A binder for this site has to satisfy two kinds of chemistry at once. The target, a CHC2-type zinc finger domain-containing protein from Streptosporangium minutum, presents exposed hydrophobic side chains and glycine-rich backbone among acidic and basic groups. Covering the first without stranding the second is the problem set for a 64-residue helical minibinder.

Target sequence: MLRRRPHDRTRPAQERLTHEGITVINTFSDREIFLIQRASPIDGIVSDYVPLHRTDDGHLAGPCPFQPKDSTHEIKVLPQRGLWICFGCVDGGDVIGFIRKRHNLTYVQAAERLLRELDDVR

Starting binder: RPSGVSKEEVRRLLRRLVRRGERRRRRSDDAYDRYRFIVALIAVYEDGEHDPVEAPLRRLLAEQ

The predicted pose of the binder on its target:
């Protein structure tokens, strides 16, 4: 039987193994997550995938980017709050959650992708 | 569809769901996603769109 490494089971900084459960791996501080979110405006990010138009309530709306193109699902974006929602999918969240769902990633992978995209745009 | 739920009742129910979501949000990426969805529902409700929030709220409550 081949094990990865004995000390990997004793690394509490990235992932905890407890009798109560497993905490989501958190390689980013709350401050780093906040800065990623501020640098990645939800309306700008979503508009890379689907066209958005303004609605009467000051929000944005467009075709749902999580469904086939002939779907009637619509995504709503609240740019002042940094949030999106699709009532058809019964789902919503922040920009990291959007990238997570759009590309089927973990939370950490989505945050890392957003950071890479910021560096590439420079 | 006629609404039998007052604004105060909706706010109370949403606050209960947020507290449950906060307790669970660190268990998995999926638990965190559910928490952020509840926050997005509250945001839509606070911005004046009440009717589309009712069905998702009822669905979340029925999962208890």
């Amino acid at each position: 039987m081949l094990r990865r490494r004995p000390h990997d089971r004793t690394r509490p900084a990235q992932e905890r193994l407890t009798h109560e459960g497993i905490t989501v791996i958190n390689t980013f501080s709350d401050r780093e997550i906040f800065l990623i979110q501020r640098a990645s405006p939800i309306d700008g990010i979503v508009s890379d995938y689907v066209p958005l138009h303004r609605t009467d309530d000051g929000h944005l709306a467009g075709p749902c980017p999580f469904q086939p193109k002939d779907s009637t699902h619509e995504i709503k974006v609240l740019p002042q709050r940094g949030l999106w929602i699709c009532f058809g999918c019964v789902d919503g969240g922040d920009v990291i959650g959007f990238i997570r769902k759009r590309h089927n990633l973990t939370y950490v992978q989505a945050a890392e992708r957003l950071l890479r995209e910021l560096d590439d745009v420079r | 569809r006629p609404s039998g739920v007052s604004k105060e009742e909706v706010r109370r129910l949403l606050r209960r769901l947020v507290r449950r979501g906060e307790r669970r949000r660190r268990r998995s990426d999926d638990a965190y996603d559910r928490y952020r969805f509840i926050v997005a529902l509250i945001a839509v409700y606070e911005d004046g769109e009440h009717d589309p929030v009712e069905a998702p709220l009822r669905r979340l409550l029925a999962e208890q």

Nothing here is measured by experiment: structures and binding effects alike are computational predictions. Each design is made from, and compared with, the best one so far, called the baseline.

## Design 1: position 36

For binding to the target, R36→Y is predicted to be beneficial. In the binder's second helix, the arginine forms a salt bridge with the target's D94. Tyrosine instead packs against the target's G93 and D94 and hydrogen-bonds to its Q37. Glycine leaves backbone exposed, which plausibly suits a flat ring. Elsewhere, the binder's R25 and R26 gain salt bridges to the target's D30, although some other contacts lapse. Y36 joins the baseline.

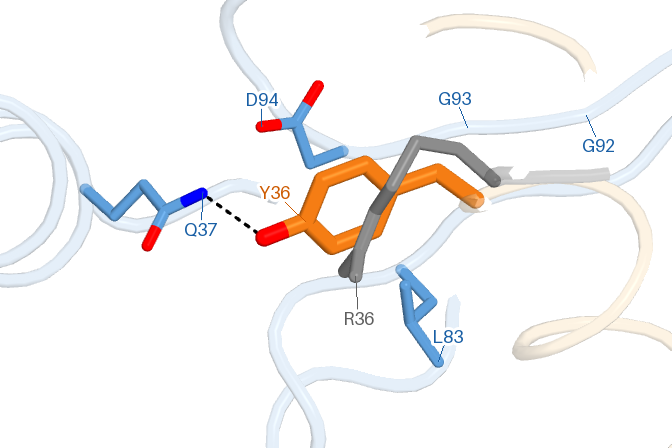
R36→Y beside the target's Q37, G93 and D94, with the old side chain in gray, the new one in orange and target residues in blue. Each close-up shows one of several predicted models, with close polar atoms joined by dashes; only those that persist from model to model count as bonds in the text.

## Design 2: position 43

For A43→Y, the model expects binding to rise. The alanine, further along the same helix, touches only the target's R81, whereas tyrosine reaches both R81 and L83. The binder's E46 and D47 lose their salt bridges to R81, so the broader nonpolar contact appears to be worth more than these ion pairs. Y43 is carried forward.

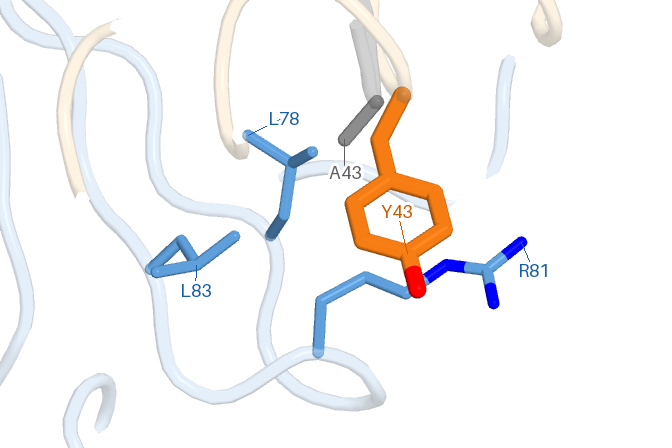
A43→Y with the target's L78, R81 and L83.

## Design 3: position 28

Carrying S28→V, the binder is predicted to be greatly impaired in binding relative to the baseline. This serine lies in the loop before the second helix and only grazes the target's I25; valine makes no lasting contact. On either side, the binder's R26 loses a hydrogen bond to the backbone of the target's F28, and its D29 stops packing on the target's Y107. The damage is probably indirect, through the shape of the loop.

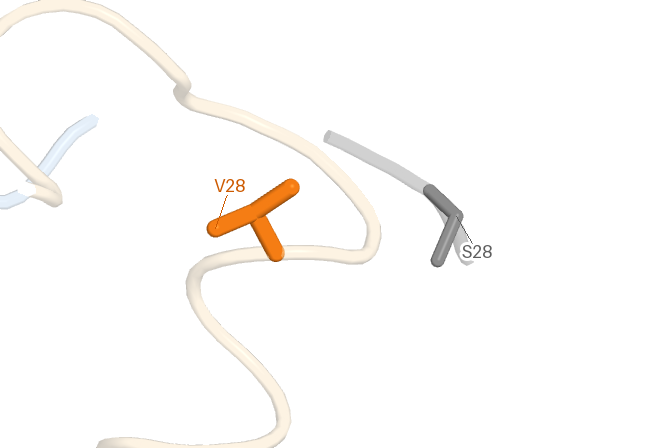
S28→V, with the old binder laid onto the new pose and no target residue near enough to draw.

## Design 4: position 28, a second substitution

All told, the S28→A variant is predicted to bind the target much more weakly. Alanine makes no stable contact, the binder shifts on the target, and the same R26 and D29 interactions disappear. Since a small replacement fares as poorly as a branched one, the missing hydroxyl is a likelier cause than crowding. Serine often caps the start of a helix and may do so here. S28 stays.

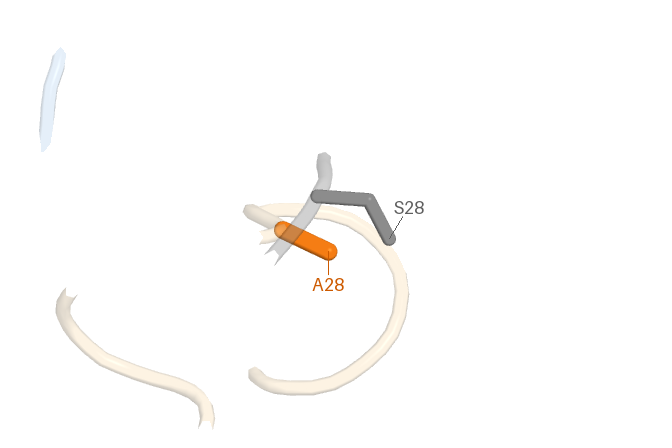
S28→A, with the old binder overlaid on the new pose and no target residue within drawing range.

## Design 5: positions 33 and 47

D33→E + D47→E in the binder is expected to lower affinity for the target sharply. Both mutations lengthen an acid on the second helix. E33 keeps the salt bridge to the target's R100 but comes close to the like charge of its D91. E47 keeps a hydrogen bond to the target's H59, gives up packing against it and pairs with the target's R81. Repulsion at position 33 is a reasonable suspect, but the two effects cannot be separated.

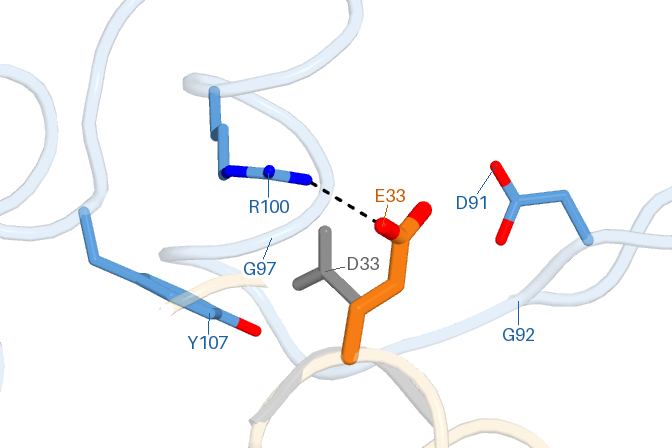
D33→E with the target's D91, G92, G97, R100 and Y107.

## Design 6: position 37

The binder with F37→T is predicted to underperform the baseline. From the middle of the second helix, phenylalanine spans the target's I85, V90, D91 and G92. Threonine retains D91 and G92 and hydrogen-bonds to the G92 backbone, but no longer reaches I85 or V90. The new bond seems a poor exchange for that hydrophobic cover.

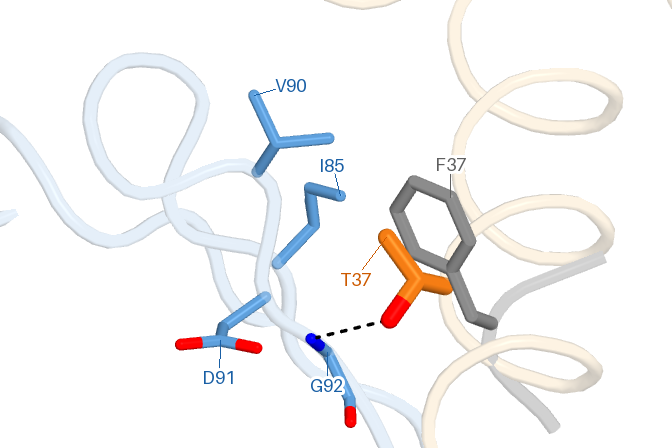
F37→T with the target's I85, V90, D91 and G92.

## Design 7: position 52

For binding to the target, P52→D is predicted to be very harmful. Proline, at the start of the third helix, packs on the target's F87, and aspartate does too. Elsewhere, the binder's E49 loses its salt bridge to the target's K76, along with an unfavorable approach to its D57, and the binder's Y32 leaves the target's I96. These mixed changes do not clearly account for so large a loss.

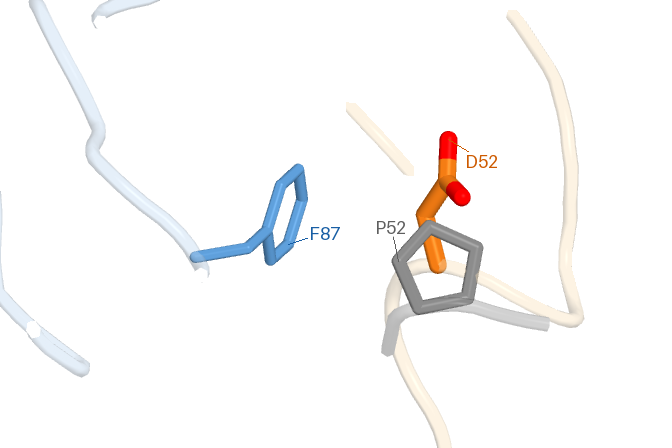
P52→D beside the target's F87.

## Design 8: position 39

For V39→A, the model expects binding to fall. This second-helix valine packs on the target's L83, which alanine scarcely reaches. No other contact changes, so the loss of nonpolar packing on the leucine is the natural explanation.

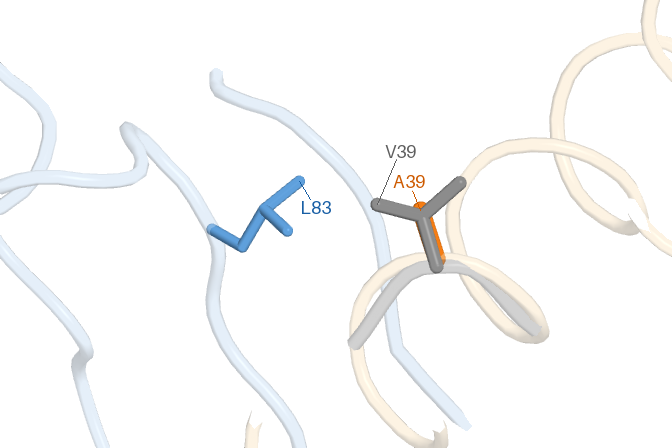
V39→A beside the target's L83.

## Design 9: position 25

Carrying R25→P, the binder is predicted to bind far less well than the baseline. The arginine, late in the first helix, forms a salt bridge with the target's D30; proline has no persistent contact. Proline also lacks a backbone NH and tends to disrupt helices, so lost charge and altered shape may both contribute.

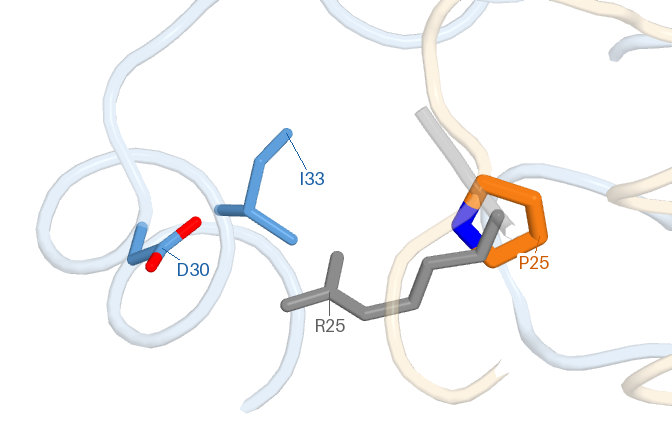
R25→P with the target's D30 and I33.

## Design 10: position 41

All told, the L41→I variant is predicted to bind the target much more weakly. Leucine packs on the target's I85 from the second helix, while its isomer makes only glancing contact. Branching nearer the backbone probably puts the bulk in the wrong place, and is also less favorable in a helix. Equal hydrophobicity does not ensure equal fit.

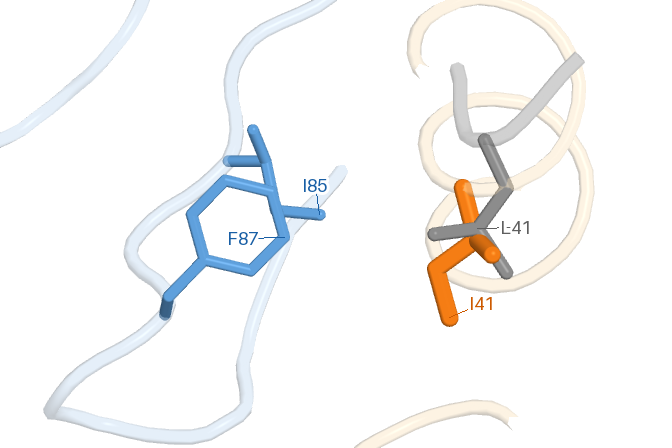
L41→I with the target's I85 and F87.

## Design 11: positions 39 and 44

V39→E + V44→M in the binder is expected to lower affinity greatly. Glutamate all but loses the valine's contact with the target's L83. Methionine extends the packing at position 44 from the target's L78 and F87 to include its H59 and I85. The earlier alanine result casts suspicion on position 39, now charged beside a leucine, but this pair cannot assign the blame.

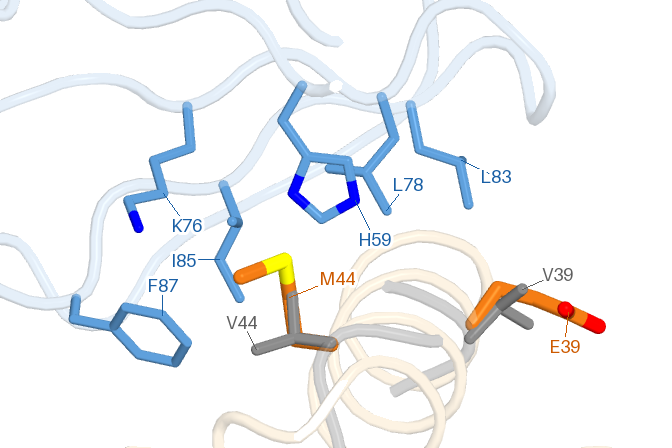
V39→E + V44→M with the target's H59, L78, L83, I85 and F87.

## Design 12: position 36 revisited

The binder with Y36→I is predicted to fall far short of the baseline. Tyrosine hydrogen-bonds to the target's Q37 and lies against its L83, G93 and D94; isoleucine keeps only G93. The binder shifts, and its R25 and R26 lose their salt bridges to the target's D30. Taken with the original arginine, this suggests that the site rewards a flat ring with a polar tip.

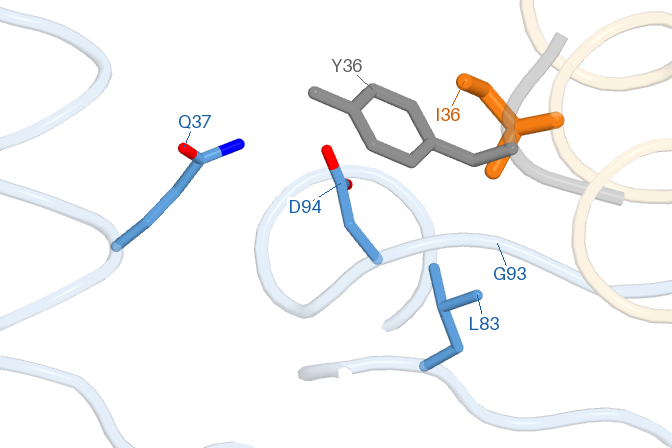
Y36→I with the target's Q37, L83, G93 and D94.

## Design 13: position 32

For binding to the target, Y32→L is predicted to be harmful. Early in the second helix, this tyrosine packs on the target's I25, D94, I96 and Y107 and hydrogen-bonds to D94. Leucine holds only Y107, and the neighboring binder residue Y36 loses its bond to the target's Q37. Both the breadth of the ring and its hydroxyl probably matter.

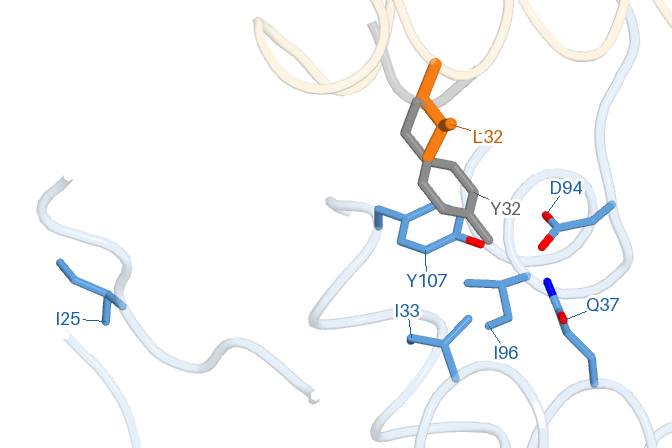
Y32→L with the target's I25, D94, I96 and Y107.

## Design 14: positions 44 and 56

For V44→M + P56→A, the model expects binding to rise. Methionine again adds the target's H59 and I85 to the L78 and F87 that valine touches. In the third helix, proline's packing on the target's V90 gives way to alanine's faint contact with F87 and V90. The flexible methionine may fill the hydrophobic patch better, and removing a proline may steady the helix, but neither mutation is tested alone. Both enter the baseline.

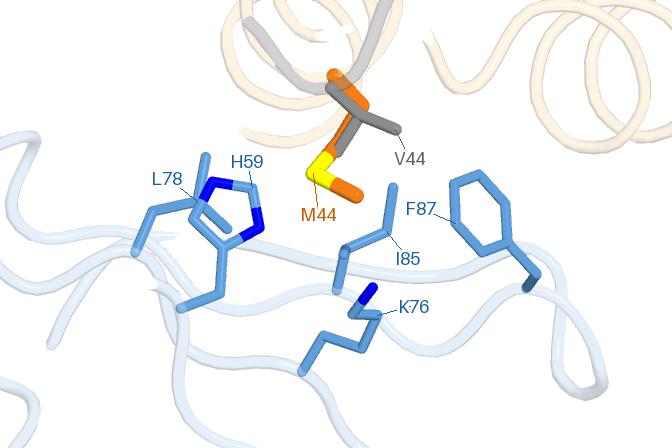
V44→M with the target's H59, K76, L78, I85 and F87.

## Design 15: positions 52 and 62

Carrying P52→D + A62→R, the binder is predicted to be essentially unchanged in binding. Aspartate packs on the target's F87 as proline does. Position 62, near the end of the third helix, has no regular contact with the target as either alanine or arginine. Neither mutation is kept.

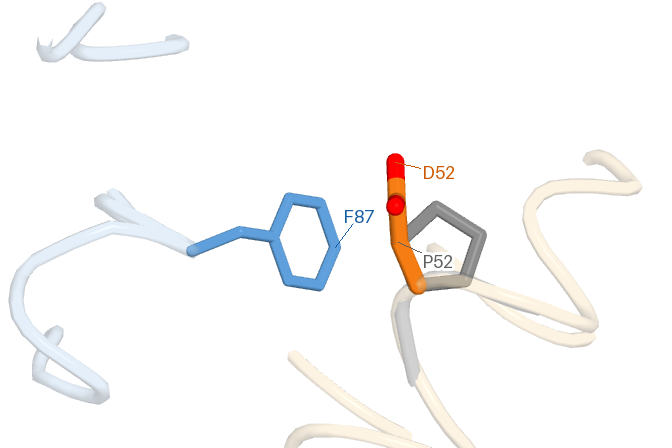
P52→D, one of the paired mutations, beside the target's F87.

## Design 16: position 52 alone

All told, the P52→D variant is predicted to bind the target about as well as the baseline. Contact with the target's F87 persists, and R62 is evidently not needed to offset the aspartate. The same mutation was very costly before M44 and A56 arrived, so its effect appears to depend on the surrounding sequence, in a way the contacts do not explain. P52 stays.

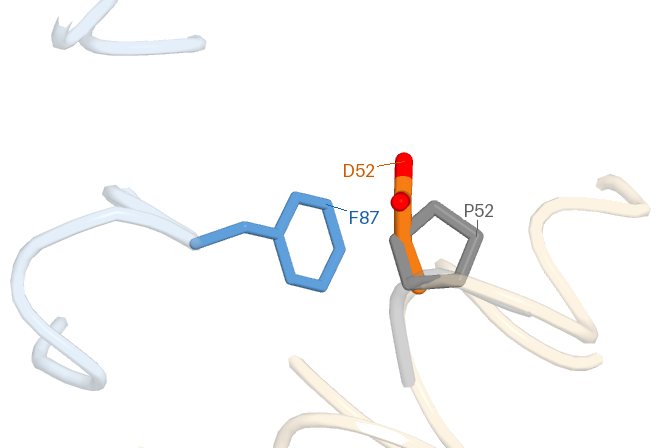
P52→D on its own, next to the target's F87.

## Design 17: position 37 revisited

F37→T in the binder is expected to lower affinity for the target. Threonine once more trades packing on the target's I85 and V90 for a hydrogen bond to its G92 backbone, and the binder's M44 also loses I85. The same result on two baselines strengthens the case for a large hydrophobic side chain here.

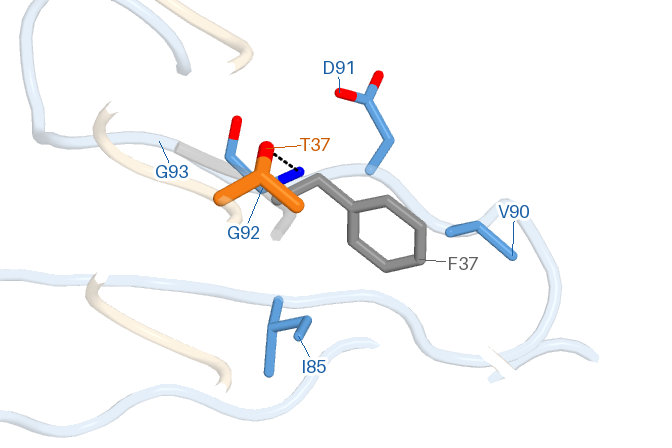
F37→T with the target's I85, V90, D91, G92 and G93.

## Design 18: position 35

The binder with Y35→M is predicted to underperform the baseline. Neither side chain at this second-helix position keeps in contact with the target, and the only change is a new hydrogen bond from the binder's R26 to the target's N26. The interface does not explain the loss; the tyrosine may support the binder's own fold.

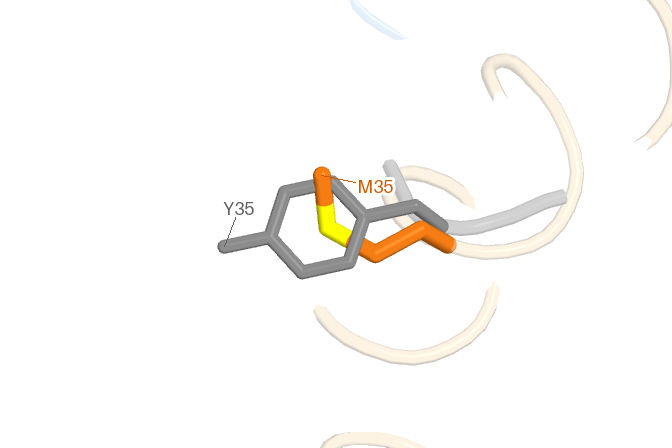
Y35→M, with no target residue close enough to be drawn.

## What the target asks of a binder

The best design overall is design 14, which carries R36→Y + A43→Y + V44→M + P56→A. It has a confidently modelled interface and is predicted to bind far better than the starting binder.

Final binder: RPSGVSKEEVRRLLRRLVRRGERRRRRSDDAYDRYYFIVALIYMYEDGEHDPVEAALRRLLAEQ

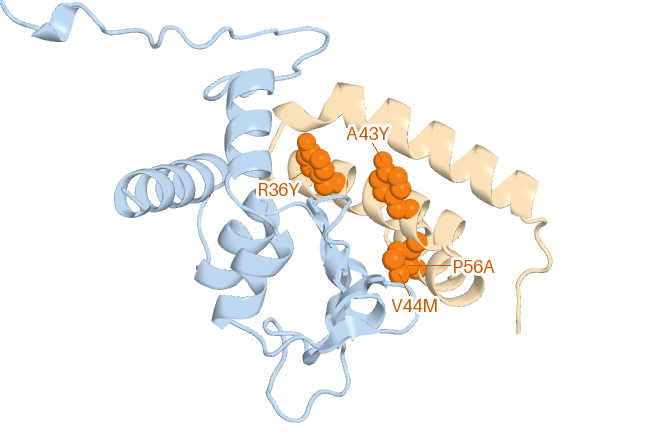
The final complex, with the target in pale blue, the binder in pale orange and the side chains that differ from the start as orange spheres.

The predictions favor an interface carried by aromatic and aliphatic side chains on the binder's second helix. Tyrosines at 32 and 36 combine packing with hydrogen bonds to the target's D94 and Q37, respectively. F37 and L41 cover the target's I85, while V39 and Y43 cover its L83. Methionine at 44 reaches across the target's L78, I85 and F87, and is favored together with alanine at 56.

Charged residues complement this core. The binder's R25 and R26 meet the target's D30, its D29, D30 and D33 meet the target's R100, and its E49 meets the target's K76. Salt bridges are not a goal in themselves, since one to the target's R81 appears in many of the designs predicted to be weaker.

The predictions argue against shrinking the residues at 32, 36, 37 or 39, moving the branch at 41, placing proline at 25, or lengthening the acids at 33 and 47 together. They also favor keeping S28 and Y35, which have little or no contact with the target but may hold the binding surface in shape.